Nanobody design against a two-component system response regulator from Caulobacter vibrioides

Target sequence: MPPAVIAVIDDDALVRAAIASLIRSYDYQTIVFASAAEFLATPPEAVSCIVSDLQMPELTGLDLARALHAADGPPLILMTAHSTPSARQDAADAGVRAVLEKPLDPEVLVAVIRDAITDRA

Starting nanobody, numbered sequentially along the chain: EVQLQESGGGLVQAGGSLRLSCAASGSISGIQLMGWYRQAPGKQREVVAVINSDRIPIYVDSVKGRFTISRDNAKNTVYLQMNSLKPEDTAVYYCNVRYLNGRLRGEWGKGTLVTVSS

Modelled complex:
Amino acid sequence: MPPAVIAVIDDDALVRAAIASLIRSYDYQTIVFASAAEFLATPPEAVSCIVSDLQMPELTGLDLARALHAADGPPLILMTAHSTPSARQDAADAGVRAVLEKPLDPEVLVAVIRDAITDRA
Amino acid sequence: EVQLQESGGGLVQAGGSLRLSCAASGSISGIQLMGWYRQAPGKQREVVAVINSDRIPIYVDSVKGRFTISRDNAKNTVYLQMNSLKPEDTAVYYCNVRYLNGRLRGEWGKGTLVTVSS
Repeated sequence: MPPAVIAVIDDDALVRAAIASLIRSYDYQTIVFASAAEFLATPPEAVSCIVSDLQMPELTGLDLARALHAADGPPLILMTAHSTPSARQDAADAGVRAVLEKPLDPEVLVAVIRDAITDRA
Repeated sequence: EVQLQESGGGLVQAGGSLRLSCAASGSISGIQLMGWYRQAPGKQREVVAVINSDRIPIYVDSVKGRFTISRDNAKNTVYLQMNSLKPEDTAVYYCNVRYLNGRLRGEWGKGTLVTVSS
């Protein structure tokens, strides 16, 4: 059985690499993107969960969540340096599974990913 | 399988308009996201606009206010109205559909060339 593939989207190359490495250490596969636009242009076929930064140039993580809201797309988890009540509400309205504040707790991130994958229809 | 038929590309002068169409046929059940992407020579393919099954559109900043994406769910067809065209809009435009049930799968059209002359 191939391991689940987690998409990691963050415009900061160092953060993106660190998050991807962390996720791989829990026996997931990762595929990385520098932007939501890049992800949408070349989405991988078998992505089980998306972990995306909220604030990115051009298309935000929230824009991505809205595009996927009514679809049977993979669950989406947002990361942010600063959450606000309005950002959390917008994320919930768009169907985002979780909003995590940076710096991320590795065990929390992995638990949220596992729950998102197992709760899919 | 899904088959995609694109049309509407061509040569147009700057400031002009074109309307692209992409009709999906075959096993079309479950199409959730339809969109237009473009690839200029020597550049990577980029998203232009996508529209979900509830007809909620998303545009990249470079086309906002100039391009309008729409879909006709009865015909499984997505359209891109392109106004105020600029030479930098020159590219092969590709239709993409994505469908099904928690894992994104997609099909690409063969592309239609749009050339905007100055």

All structures and outcomes here are computed predictions, and none has been tested experimentally.

1. V50E is predicted to weaken binding to the target. The binder's Val50, in CDR2, only grazes target Ala67, and with glutamate there the model cannot place the nanobody reliably. A carboxylate probably pays to shed water and gets nothing back from an alanine. The starting design remains the baseline.

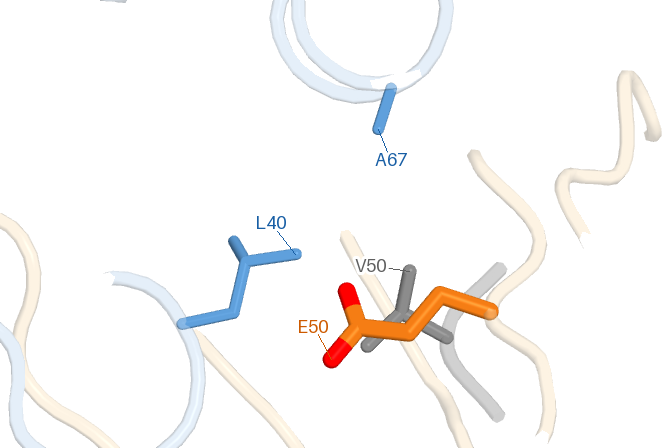
V50E near target Leu40 and Ala67, with the old side chain gray, the new one orange and target residues blue. The close-ups each come from a single predicted structure, whose polar contacts are dashed; some don't hold up in repeat predictions, and the text doesn't count them.

2. According to the prediction, I58K/N101H/G106K makes the binder worse at holding the target. In the baseline, Ile58 packs against target Leu59 and Asp63, while in CDR3 Asn101 has no lasting contact and Gly106 brushes target Glu45. Both lysines might seem well placed near acids, but the candidate has no dependable pose. Lost isoleucine packing is a plausible cause, though the three swaps cannot be separated.

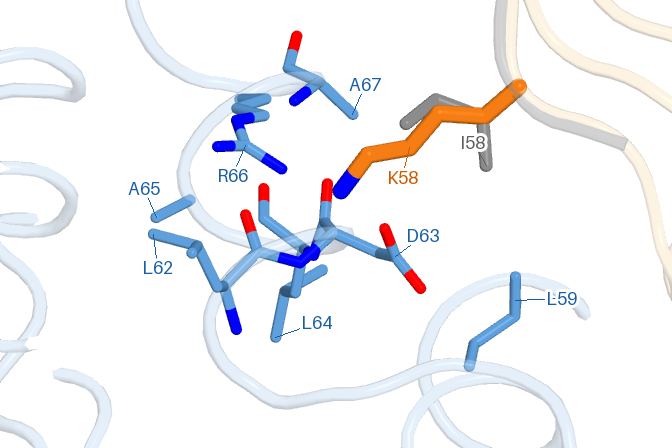
I58K overlaid on the baseline pose, near target Leu59, Asp63, Arg66 and Ala67.

3. With N52H in place, predicted binding falls. The binder's Asn52 hydrogen-bonds to the backbone of target Arg66, and the histidine candidate finds no convincing position on the target. Histidine can form hydrogen bonds too, but its bulkier ring may not reproduce the geometry of the small amide.

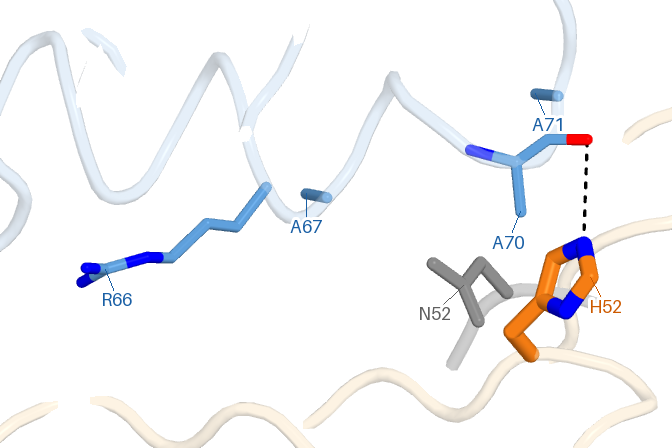
N52H beside target Arg66, Ala67, Ala70 and Ala71.

4. The candidate with N52T/D54M/I58W is a weaker predicted hit than the baseline. It alters three CDR2 contacts at once: Asn52's bond to target Arg66, Asp54's light touch on target Ala70, and Ile58's packing against target Leu59 and Asp63. No trustworthy pose emerges. Threonine may be too short or tryptophan too large, but no single swap can be blamed.

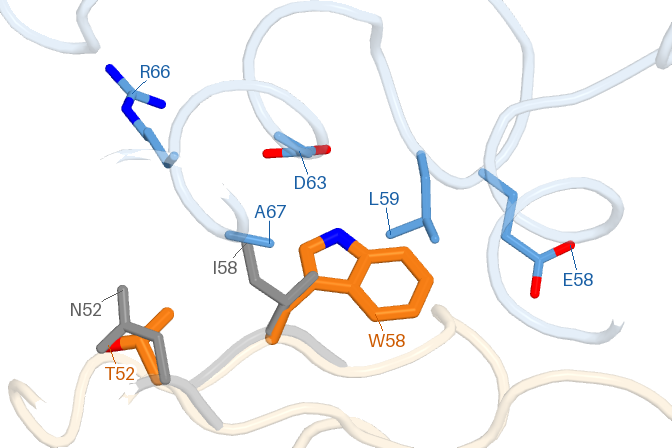
I58W and N52T overlaid on the baseline pose, near target Leu59, Asp63 and Arg66.

5. With V50K in place, the target is expected to be engaged less well than by the baseline. Valine's faint contact with target Ala67 again gives way to an uncertain pose. Since both charges fare badly, I read this as a spot that suits a compact, nonpolar side chain.

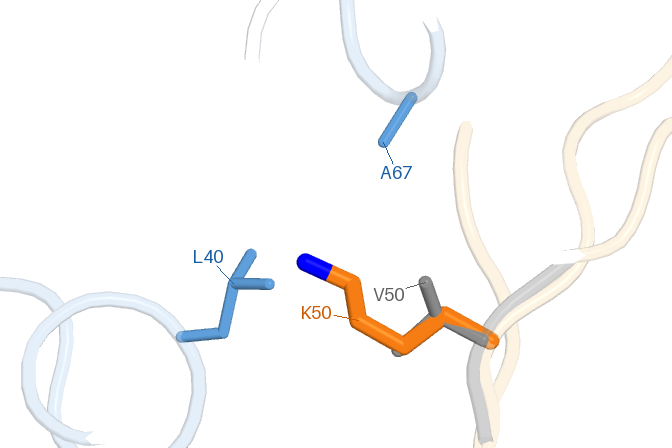
V50K overlaid on the baseline pose, near target Leu40 and Ala67.

6. Against the baseline, N101D/L104Y/G106Y is predicted to leave the nanobody a poorer binder. Of these CDR3 residues, Leu104 has the most to lose, nestling against target Phe39, Leu68 and Pro74, while Asn101 and Gly106 make little or no contact. The candidate cannot be placed with confidence. Tyrosine's ring and hydroxyl may fit that greasy patch poorly, although the other swaps could contribute.

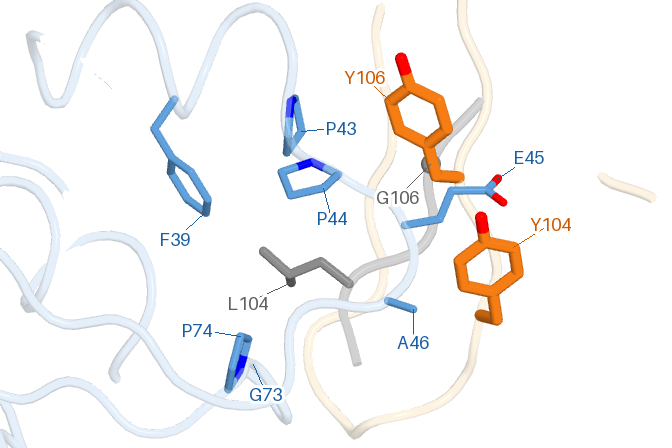
L104Y and G106Y overlaid on the baseline pose, near target Phe39, Pro43, Glu45 and Pro74.

7. Q32I weakens predicted binding. The binder's Gln32, in CDR1, rests against target Ala71, and isoleucine leaves the model without a settled pose. A hydrophobic residue looks reasonable beside an alanine, so the contact does not explain this; branching near the backbone may disturb the loop.

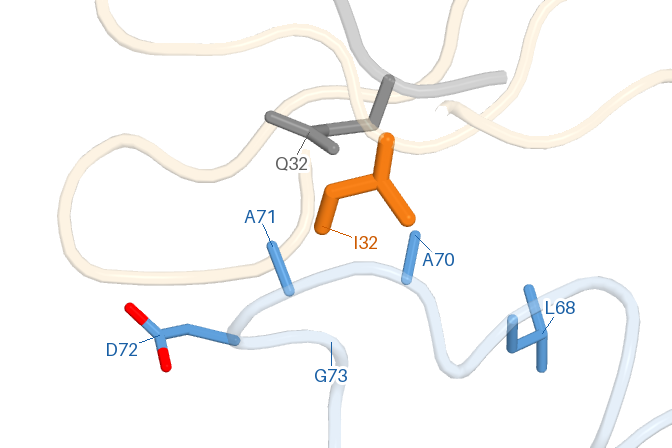
Q32I near target Leu68, Ala70, Ala71 and Asp72.

8. The model has S53N/Y59L/R103Y making the binder worse at holding the target. The binder's Ser53 and Tyr59 only skim target Ala70 and Leu59, respectively. Its Arg103 hydrogen-bonds to target Ser48 but lies near the like charge of target Arg120. Tyrosine would remove that repulsion, yet the candidate has no reliable pose, and the cause cannot be assigned. The baseline is still the starting design.

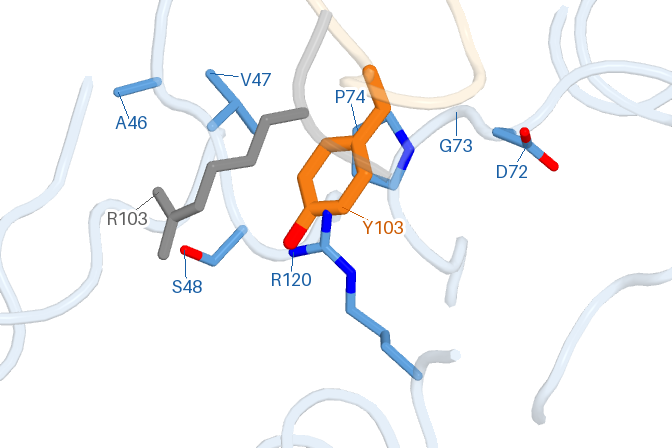
R103Y overlaid on the baseline pose, near target Ser48, Pro74 and Arg120.

9. With L100W in place, predicted binding rises. Leu100 in CDR3 hardly reaches target Asp72, whereas tryptophan lies against target Gly73, Pro74 and Pro75. Glycine and proline offer good surfaces for a broad aromatic ring, which likely explains the gain. Other contacts shift too. The binder's Arg98 leaves target Pro43 to pack on Leu40 and hydrogen-bond to the Thr42 backbone, its Trp108 gains target Pro44, and its Val60 loses target Leu59. This candidate becomes the baseline.

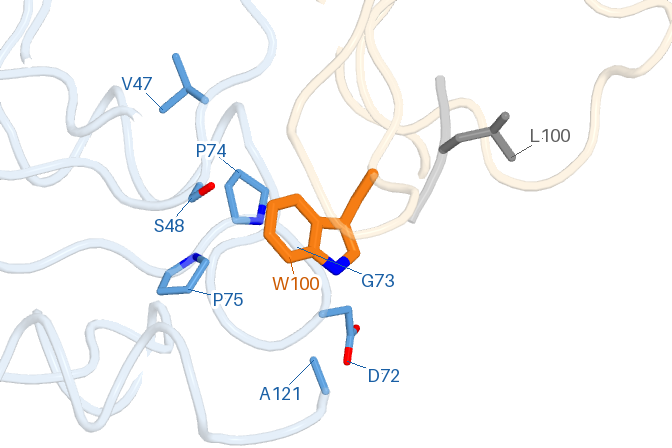
L100W with target Asp72, Gly73, Pro74 and Pro75.

10. The candidate with R98K/G106E is a stronger predicted hit than the baseline. Lys98 keeps arginine's packing and backbone hydrogen bond at target Leu40 but drops the bond to Thr42. Glu106 packs against target Pro43, where glycine merely grazed Pro44, and the binder's Trp108 loses both prolines. Glutamate's methylenes may supply useful packing, but neither swap is tested alone. Both join Trp100 in the baseline.

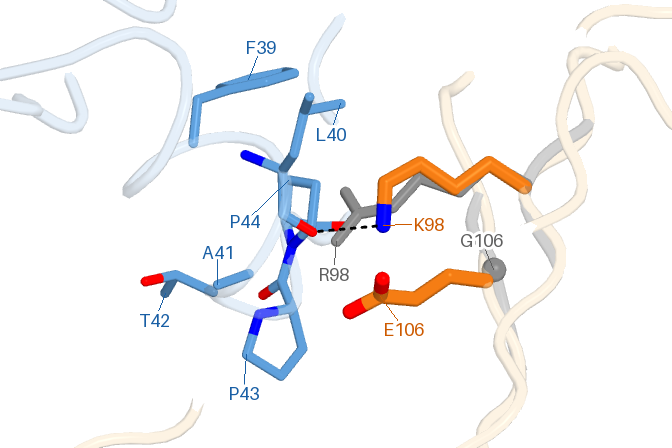
R98K and G106E near target Leu40, Thr42, Pro43 and Pro44.

11. With V50W/R103K in place, the target is predicted to be engaged far less well than by the baseline. The binder's Val50 and Arg103 make only glancing contact with target Ala67 and Ala46, respectively, and the candidate has no credible pose. I suspect tryptophan overfills the space at position 50, though the lysine cannot be cleared.

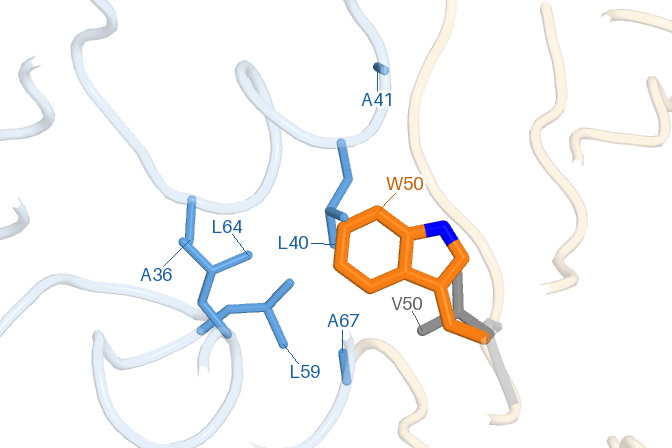
V50W overlaid on the baseline pose, near target Leu40, Leu59, Leu64 and Ala67.

12. Against the baseline, N52L is predicted to leave the nanobody a far poorer binder. Leucine is close to asparagine in size, but its side chain cannot hydrogen-bond to the backbone of target Arg66. The nanobody adopts a different pose, with Leu52 against target Leu40. Taken with histidine and threonine, this suggests the site needs both the polarity and the shape of asparagine.

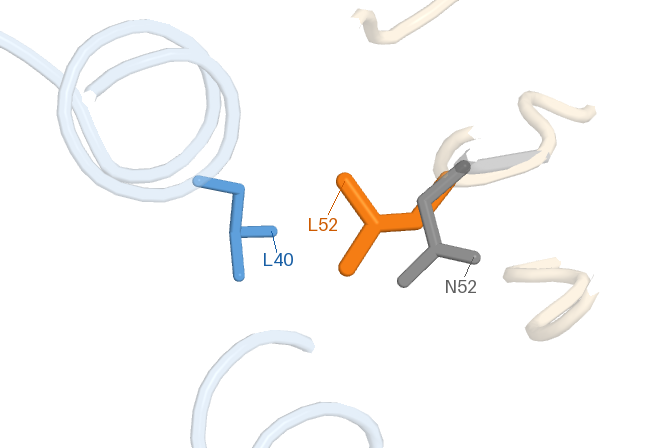
N52L beside target Leu40, with the old binder overlaid on the new pose.

13. Y59T/R103W greatly weakens predicted binding. The binder's Tyr59 loses its slight contact with target Leu59 on becoming threonine, and Trp103 brushes target Ala46 just as arginine does. Such small changes do not account for so large a drop.

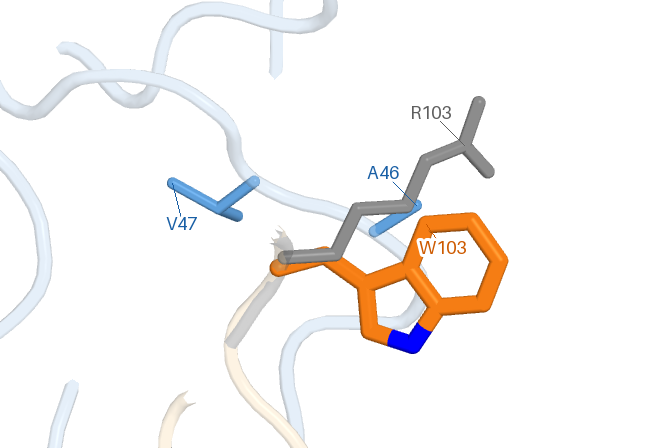
R103W near target Ala46 and Val47.

14. According to the prediction, K98N makes the binder much worse at holding the target. Lys98 both packs against target Leu40 and hydrogen-bonds to its backbone, and with asparagine the pose becomes unreliable. Asparagine is uncharged and probably too short to do both jobs.

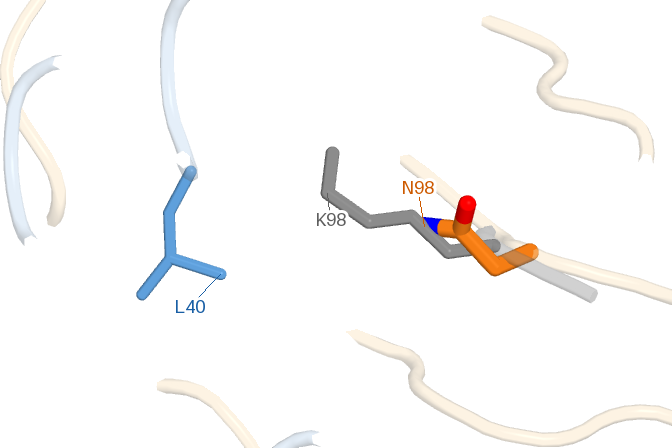
K98N overlaid on the baseline pose, near target Leu40.

15. With D54P in place, predicted binding falls sharply. The binder's Asp54 only grazes target His69, while Pro54 has no persistent contact and the nanobody sits differently. So slight a contact is unlikely to be the reason. More probably, proline constrains the CDR2 turn and misplaces nearby Asn52.

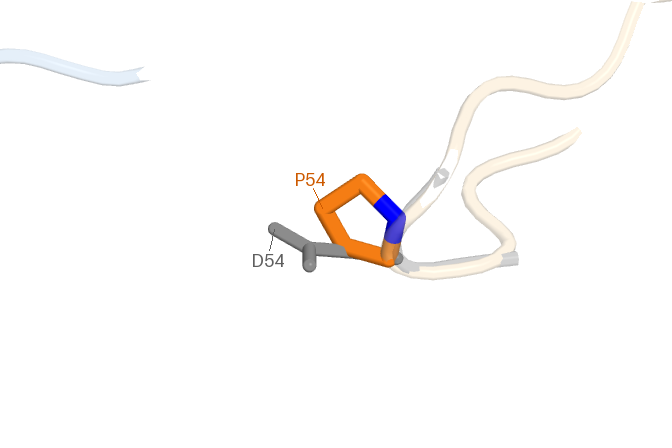
D54P, with the old binder overlaid on the new pose and no target residue close enough to draw.

16. The candidate with K98F is a far weaker predicted hit than the baseline. Phenylalanine could in principle pack against target Leu40, but it cannot replace lysine's hydrogen bond, and no stable placement is found. With arginine and lysine accepted and asparagine disfavored, the position seems to need a long, flexible chain with a positively charged donor at its tip.

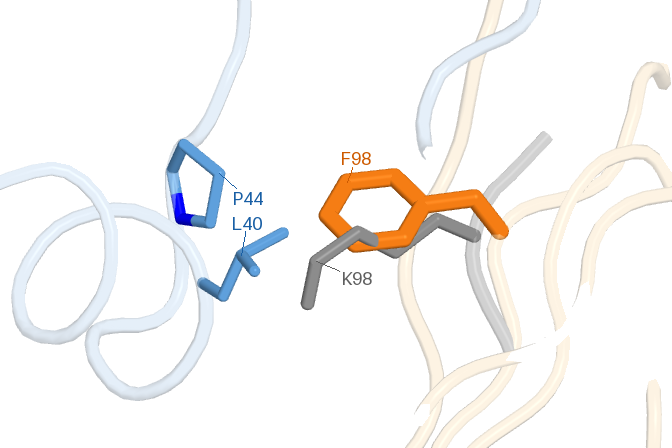
K98F overlaid on the baseline pose, near target Leu40 and Pro44.

17. With Q32N/Y99S/R105W in place, the target is expected to be engaged better than by the baseline. The binder's Gln32 by now only skims target Leu68, Asp72 and Gly73. Asn32 makes no consistent contact, nor do positions 99 and 105 before or after. The contacts leave the gain unexplained, though loop shape could be involved. All three swaps enter the baseline.

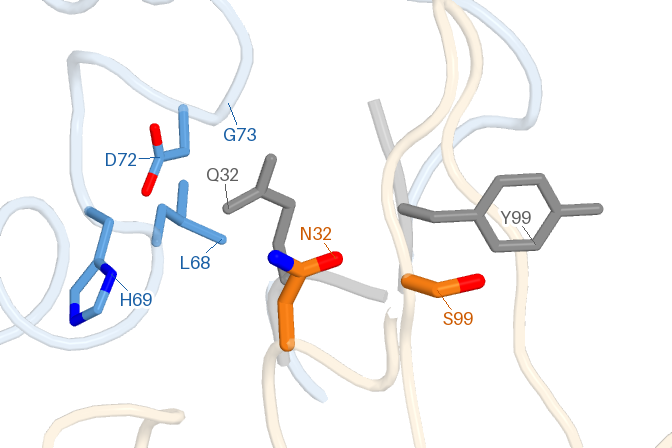
Q32N and Y99S near target Leu68, His69, Asp72 and Gly73.

18. Against the baseline, I31K is predicted to leave the nanobody a better binder. Ile31 in CDR1 has no regular contact, whereas lysine packs along target Ala71 and Asp72 and forms a salt bridge with Asp72. The binder's Asp54 also settles against target Ala70. Lysine's reach and complementary charge are the likely reasons, and the swap is kept.

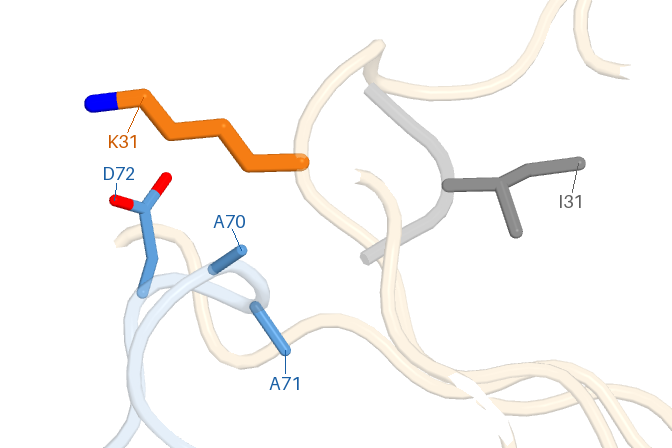
I31K near target Ala70, Ala71 and Asp72, with the old binder overlaid on the new pose.

The best design carries I31K/Q32N/R98K/Y99S/L100W/R105W/G106E. It has a confidently modelled interface and is predicted to bind far better than the starting nanobody.

Final sequence: EVQLQESGGGLVQAGGSLRLSCAASGSISGKNLMGWYRQAPGKQREVVAVINSDRIPIYVDSVKGRFTISRDNAKNTVYLQMNSLKPEDTAVYYCNVKSWNGRLWEEWGKGTLVTVSS

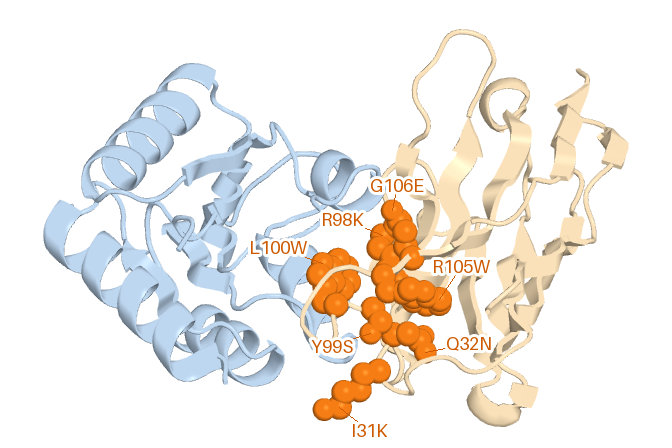
The final complex, with the target pale blue, the binder pale orange and side chains that differ from the start as orange spheres.

For this target, the predictions favor nonpolar packing held in place by hydrogen bonds to the target's backbone. In CDR3, they favor a broad aromatic at position 100, where tryptophan finally covers target Leu68, Ala71, Gly73 and Pro74 and makes a backbone hydrogen bond with Ala71. Position 98 wants a long, basic side chain reaching target Leu40. The binder's Leu104 ends up against target Pro43 and Glu45, pairing with the Glu45 backbone.

In CDR1, lysine is favored at position 31 opposite target Asp72, and the backbone of Asn32 bonds to that of target Ala70. In CDR2, position 52 wants asparagine for the backbone of target Arg66, and Ile58 lies across target Asp63, Arg66 and Ala67. The framework contributes as well, with Tyr37 on target Ala41, Val47 on target Ala37, and residues 60 to 62 gathered around target Glu58.

The predictions argue against charge at binder position 50, and less certainly against bulk there. They also disfavor replacing Asn52, isoleucine at 32, proline at 54, and a short or aromatic residue at 98. Swaps at 58, 59, 103 and 104 appear only in combinations that fare worse, so the case for leaving those positions alone is more tentative.